The target is a DUF2653 family protein from Paenibacillus, or possibly one domain of it.

Target sequence: MKIWFAEQDVIDAACVYVAETYQVPIERLNAELRYDEGIGIRGTVEDREHSRLFDLSERDLVDGAVLYLSNYHSFDPRRLTVELQFDENEGVTAVVEKVEVSG

Starting binder sequence: PRELIERLRKILNGEITKGVNPNGFMAMFRLIRNQVRDEELRRRIEEMIRSLEEAARRHGEEGFMEAVRSDPEVMRRARELLDDLERQ

Computed backbone of the complex, before any changes:
Amino acid sequence: MKIWFAEQDVIDAACVYVAETYQVPIERLNAELRYDEGIGIRGTVEDREHSRLFDLSERDLVDGAVLYLSNYHSFDPRRLTVELQFDENEGVTAVVEKVEVSG
Amino acid sequence: PRELIERLRKILNGEITKGVNPNGFMAMFRLIRNQVRDEELRRRIEEMIRSLEEAARRHGEEGFMEAVRSDPEVMRRARELLDDLERQ
């Protein structure tokens, strides 16, 4: 089974990552995603009220997508694989697969 | 989603006023929508998000929450939606 994340879903996942990791109320957060050739996909999350900026690596965004699904969709985080993608028209998106156990 | 619903109420009622970002506020509704299976409630959440997006476009980050709280129709729809979500 595959789940598709549009750019807004990845943005929300970045906010979830910061909210969970740093205990910041999610309503304070604004996330932006970017693609830099040579570096790859990254994100920044801002809490402007407290002048805090969080730099998220691609790994952090993957962890964010996992947290997003496990906390708000009841998925088992140990059974997910996430691949971030960049497209000039679609932006930063993700494909998530549930890993099945062979029986 | 009960924690998100309670926090949204506090924001709408003016109990939480500092640092509310339009994107983060709307993300709270999107996260609740992800946990809701009732198609009518999902539709009402999507309508609310569209109304909030328009408010953010018209008023910017600085004016967003004041615009929302000053709109009696948006406030009524938001409160009724949160009430119905709690009963689910």

All structures and binding effects described here come from computation rather than measurement.

## Mutant 1

What happens when binder helix 2 changes from A to L at position 27?

Prediction: Computed binding goes up. Alanine only grazes target D12, whereas leucine rests against D12, C15 and I26, probably filling a partly nonpolar hollow. Nearby, binder N23 gains a hydrogen bond to the target's L29 backbone, while a few other contacts fade. This mutant becomes the template, the best design so far, on which further mutations are made.

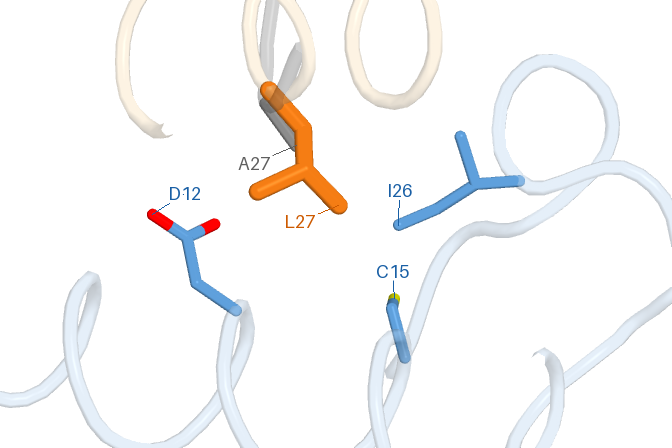
A to L at position 27 beside target D12, C15 and I26, with the old side chain gray, the new one orange and target residues blue. In every panel, a dashed line is a polar contact in that particular model; the discussion ignores those that don't recur across predictions.

## Mutant 2

How does E to Y at position 61, in helix 4, affect the binder?

Prediction: It is expected to reduce affinity sharply. Glutamate forms a salt bridge with target R48, which neutral tyrosine cannot do. The mutant has no reliable bound structure, so the template stays.

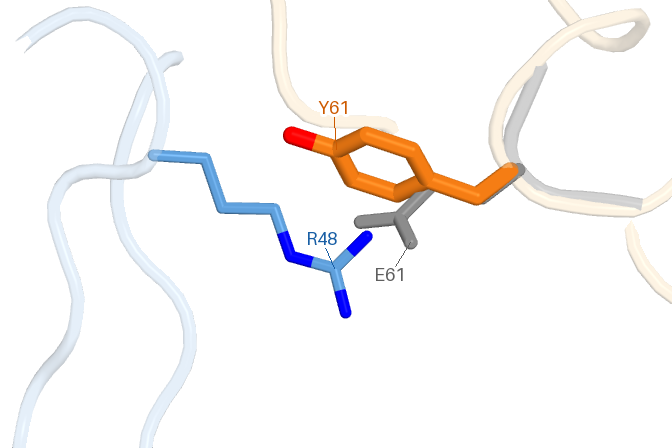
E to Y at position 61, overlaid on the template's pose near target R48.

## Mutant 3

What follows from L to M at position 31, in helix 2?

Prediction: Computed binding hardly moves. Leucine lies against target V16, Y68 and Y72, while methionine retains only Y72. Binder E61 also trades its salt bridge with target R48 for a backbone hydrogen bond, and binder V20 gains one to R48. These shifts may offset each other. The template keeps leucine.

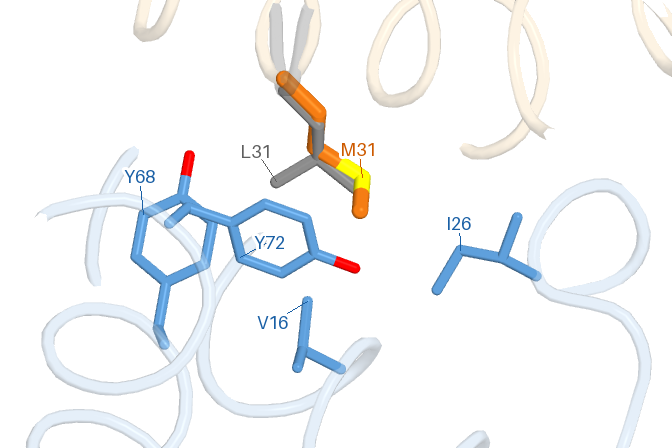
L to M at position 31, with target V16, I26, Y68 and Y72.

## Mutant 4

What does E to Q at position 61 do?

Prediction: Computed binding goes down steeply, and the mutation is dropped. Glutamine has nearly the shape of glutamate, yet no dependable pose emerges. Together with the tyrosine result, this suggests that a negative charge facing target R48 matters.

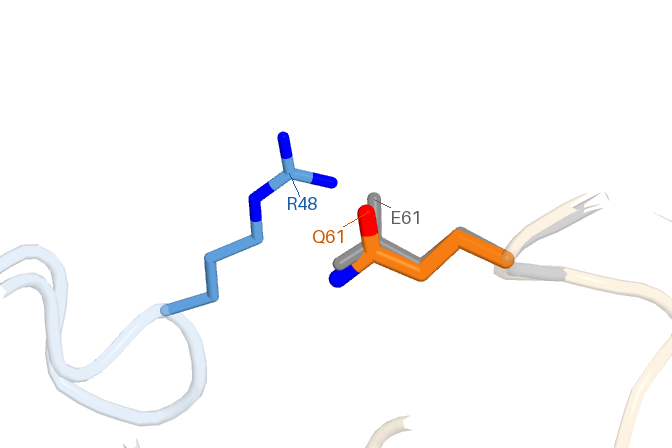
E to Q at position 61, overlaid on the template's pose near target R48.

## Mutant 5

How does the binder respond to R to A at position 7, in helix 1?

Prediction: A large loss of affinity is expected. Arginine lies along target E27 and forms a salt bridge with it. Alanine has neither the reach nor the charge, which may be why the mutant cannot be placed on the target with confidence. R7 stays.

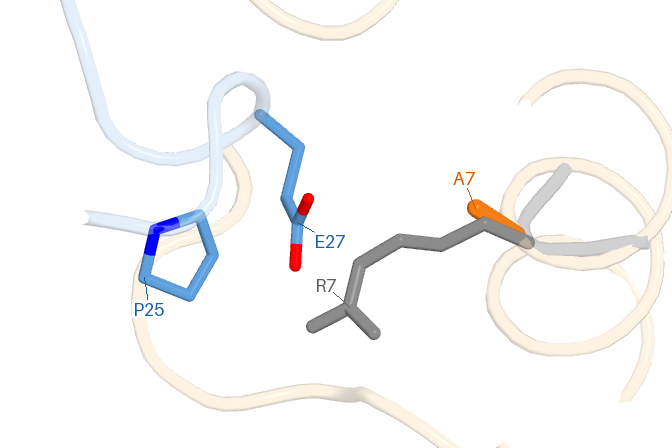
R to A at position 7, overlaid on the template's pose near target P25 and E27.

## Mutant 6

What comes of N to G at position 34, in helix 2?

Prediction: The mutation is expected to enhance affinity. Asparagine hydrogen-bonds to target Y68 and H73, while glycine merely brushes Y72 and H73. The contacts do not explain the gain, though asparagine may fit awkwardly or be costly to strip of water. This mutant, carrying L27 and G34, becomes the template.

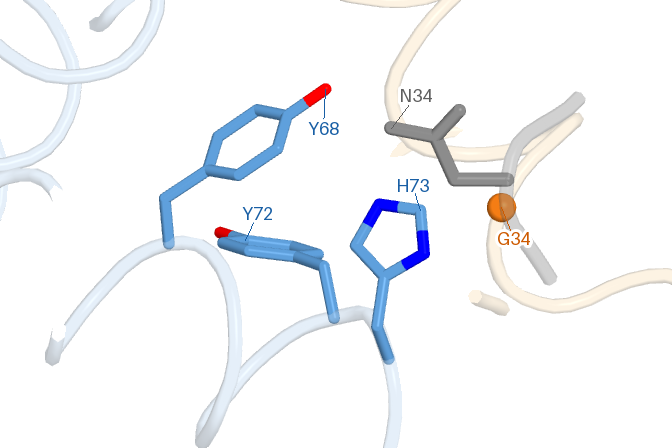
N to G at position 34, with target Y68, Y72 and H73.

## Mutant 7

What is the effect of L to N at position 27?

Prediction: Computed binding goes down. Asparagine still meets target D12 but gives up leucine's contacts with C15 and I26. A polar amide is probably a poor match for those nonpolar side chains. Leucine is retained.

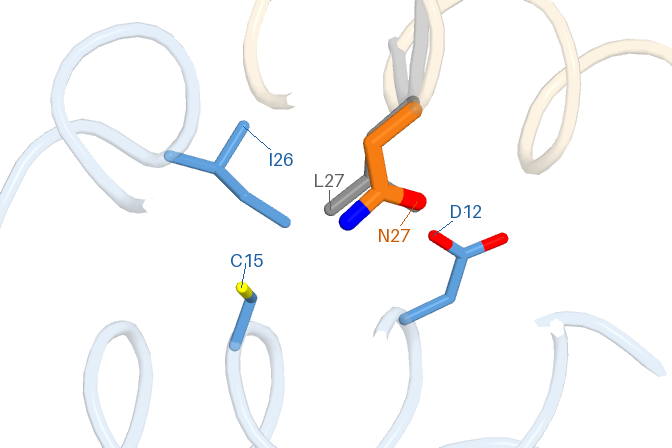
L to N at position 27, with target D12, C15 and I26.

## Mutant 8

How does R to Q at position 30, in helix 2, turn out?

Prediction: Expected affinity falls a long way, so the template is unchanged. Arginine leans on target Q8 and makes a salt bridge with D12. With the shorter, uncharged glutamine, the binder's placement becomes uncertain, suggesting that this charge pair helps anchor the helix.

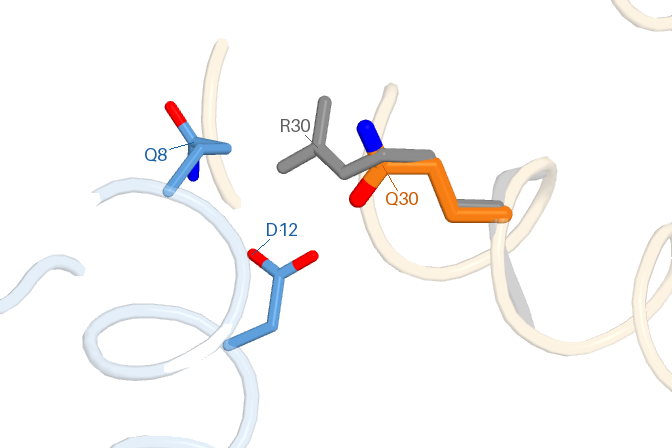
R to Q at position 30, overlaid on the template's pose near target Q8 and D12.

## Mutant 9

Where does L to M at position 27 lead?

Prediction: Computed binding holds about steady. Methionine touches target D12, C15 and I26, just as leucine does, so the site seems to accept either nonpolar shape. With no clear gain, leucine stays.

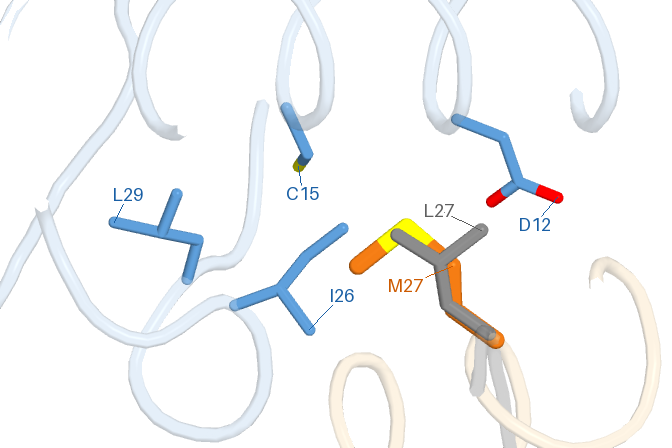
L to M at position 27, with target D12, C15, I26 and L29.

## Mutant 10

What about E to D at position 61?

Prediction: Little change in affinity is expected. Aspartate is shorter but still forms the salt bridge with target R48. Since tyrosine and glutamine both fare badly, charge appears to count for more than exact length. The template keeps glutamate.

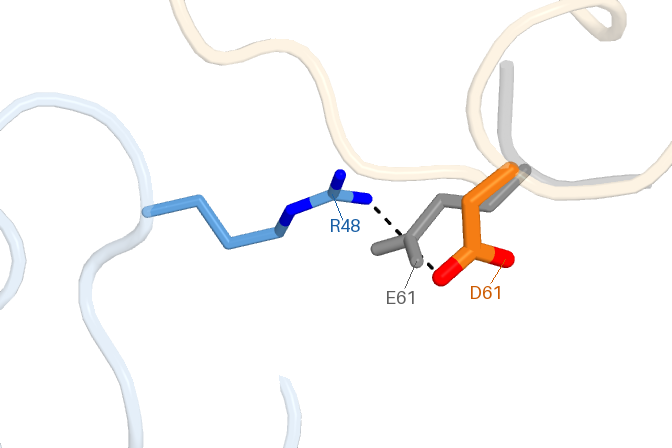
E to D at position 61, with target R48.

## Mutant 11

What results from N to D at position 23, in helix 2?

Prediction: This is expected to reduce affinity. Both side chains touch target N30, but only asparagine hydrogen-bonds to the backbone of target L29. Its amide can donate a hydrogen bond and aspartate's carboxylate cannot, a likely reason for the loss. N23 remains.

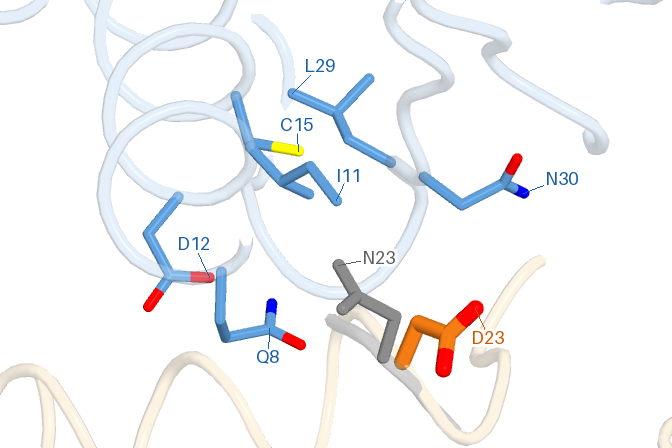
N to D at position 23, with target Q8, I11, D12, C15, L29 and N30.

## Mutant 12

How does G to N at position 24, in helix 2, play out?

Prediction: Computed binding drops heavily, and glycine is kept. Glycine makes only light contact with target I26, E27 and L29. Asparagine adds hydrogen bonds to the E27 and L29 backbone, but binder N21 loses its backbone bond to target E27, and binder N23 lets go of target L29 and N30. The added side chain seems to push its neighbours out of place.

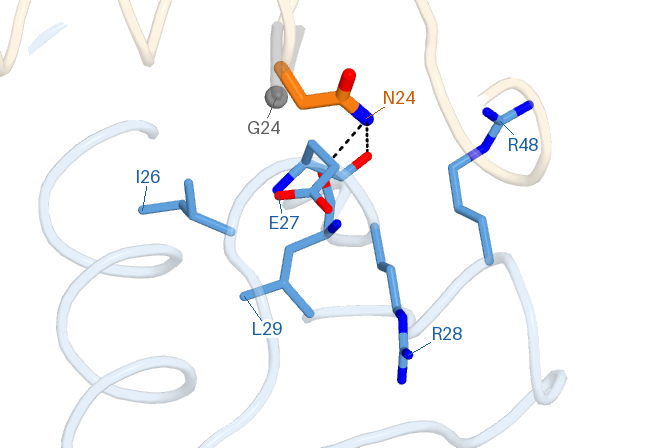
G to N at position 24, with target I26, E27, R28, L29 and R48.

## Mutant 13

What does L to W at position 31 bring?

Prediction: Affinity is expected to decline. Tryptophan keeps the contacts with target V16, Y68 and Y72 and adds a hydrogen bond to the Y68 backbone, while binder G34 gains one to target H73. These contacts do not account for the loss, though the large ring may strain the fit. The template is unchanged.

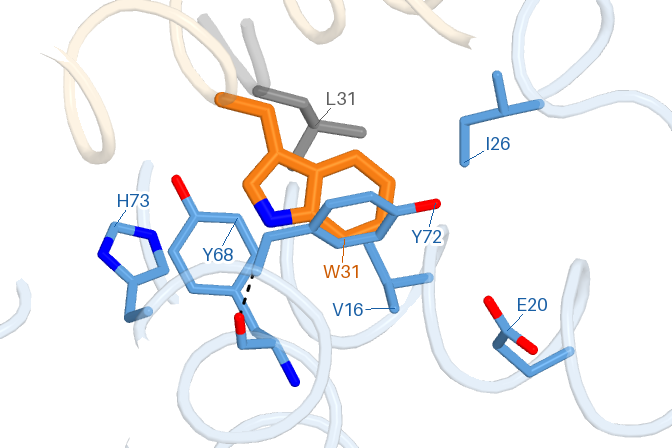
L to W at position 31, with target V16, E20, I26, Y68, Y72 and H73.

## Mutant 14

What happens with R to H at position 30?

Prediction: Computed binding goes down by a wide margin. Histidine just skims target D12 and Y68, without arginine's salt bridge to D12 or its contact with Q8. Hydrogen bonds from binder G19 and N23 also disappear. Like glutamine, histidine is shorter and largely uncharged, so a long positive side chain seems to be needed. R30 stays.

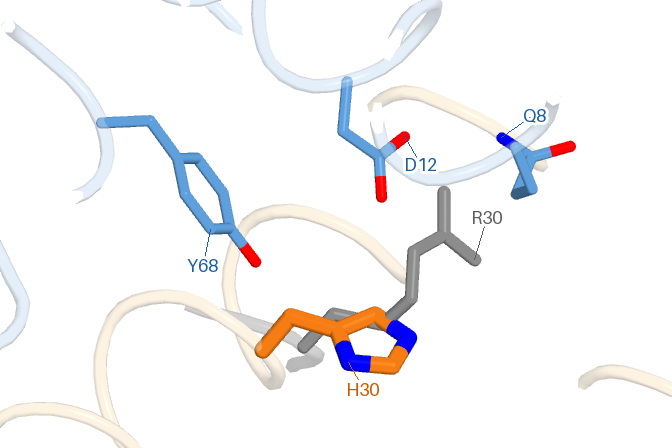
R to H at position 30, with target Q8, D12 and Y68.

## Mutant 15

How does Q to W at position 35, in helix 2, compare with the template?

Prediction: Computed binding is weaker, and the mutation is left behind. Both residues rest against target Y72. The bigger ring finds no new partner, and the contacts offer no clear reason for the decline.

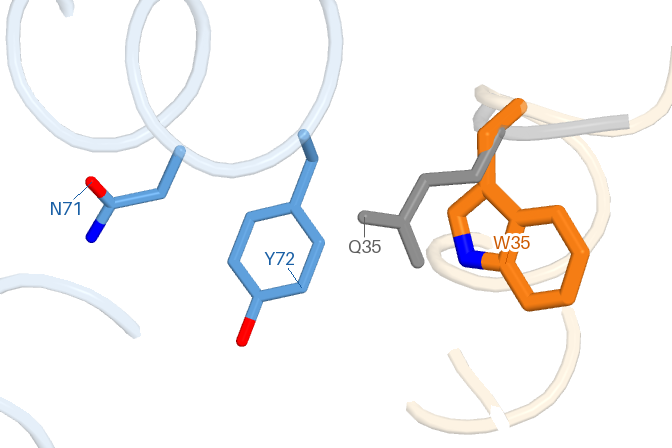
Q to W at position 35, with target N71 and Y72.

## Mutant 16

What is the result of N to W at position 23?

Prediction: It is expected to reduce affinity greatly. Tryptophan scarcely reaches target N30 and, like aspartate, lacks the hydrogen bond to the target's L29 backbone. Its bulk may explain the larger penalty. The template retains asparagine.

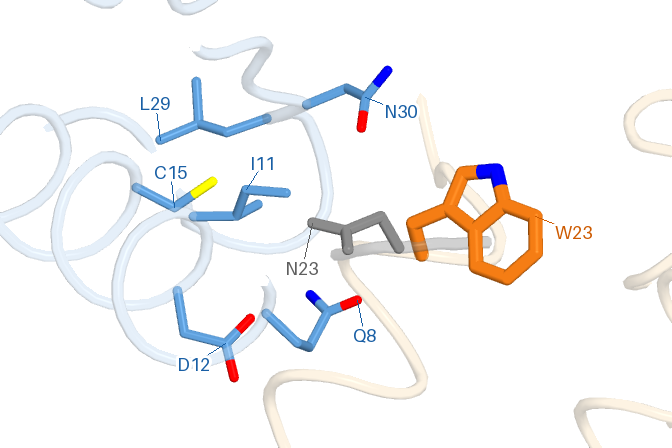
N to W at position 23, with target Q8, I11, D12, C15, L29 and N30.

## Mutant 17

What follows when a binder loop changes from G to K at position 19?

Prediction: Computed binding is roughly unchanged. The backbone hydrogen bond to target E49 survives, and lysine adds contact with target R48. Binder V20 and N21 gain contacts too, but N23 loses its bond to target L29, and L27 slips off target C15. Gains and losses may cancel, and glycine stays.

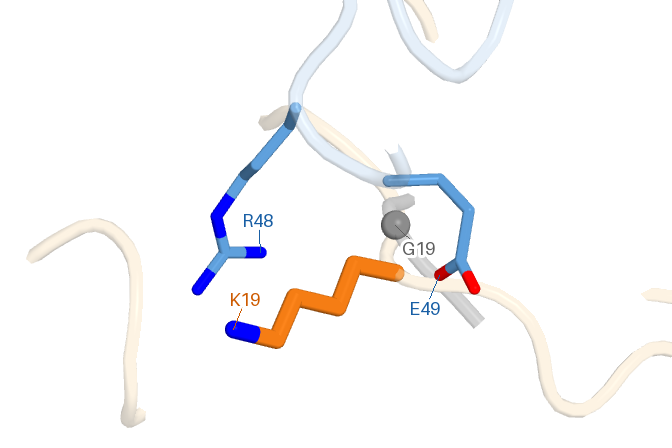
G to K at position 19, with target R48 and E49.

## Mutant 18

How does the binder fare with L to K at position 27?

Prediction: Computed binding goes down sharply. Lysine keeps the contacts with target D12, C15 and I26 and adds hydrogen bonds to the I26 and L29 backbone, but binder G19 and N23 lose their hydrogen bonds. Burying a charge where leucine and methionine sit comfortably is probably costly. The template stands.

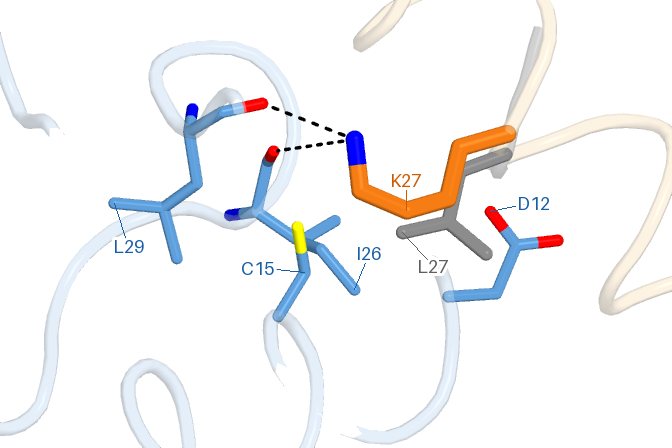
L to K at position 27, with target D12, C15, I26 and L29.

## What this target wants

The best design is mutant 6, which combines A to L at position 27 with N to G at position 34. Its computed binding is far above that of the starting binder, and its interface is predicted with confidence.

Final binder sequence: PRELIERLRKILNGEITKGVNPNGFMLMFRLIRGQVRDEELRRRIEEMIRSLEEAARRHGEEGFMEAVRSDPEVMRRARELLDDLERQ

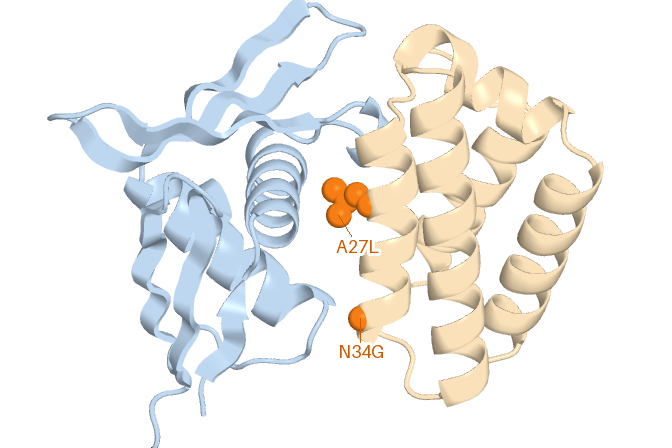
The whole final complex, with the target pale blue, the binder pale orange and the side chains that differ from the start as orange spheres.

The predictions favor a nonpolar centre supported by charge pairs. Leucine or methionine suits binder position 27, against target C15 and I26, and position 31, beside target Y72. Around them, arginines at positions 7 and 30 pair with target E27 and D12, and either glutamate or aspartate at position 61 pairs with target R48.

Near the target's L29 backbone, the predictions favor asparagine at binder position 23 and glycine at position 24. Glycine is also preferred to asparagine at position 34, while position 19 tolerates glycine or lysine.

They argue against removing those charges, placing a polar or charged side chain at position 27, or putting tryptophan at position 23, 31 or 35. Extra hydrogen bonds are an unreliable guide here, since several mutants gain them while their computed binding goes down.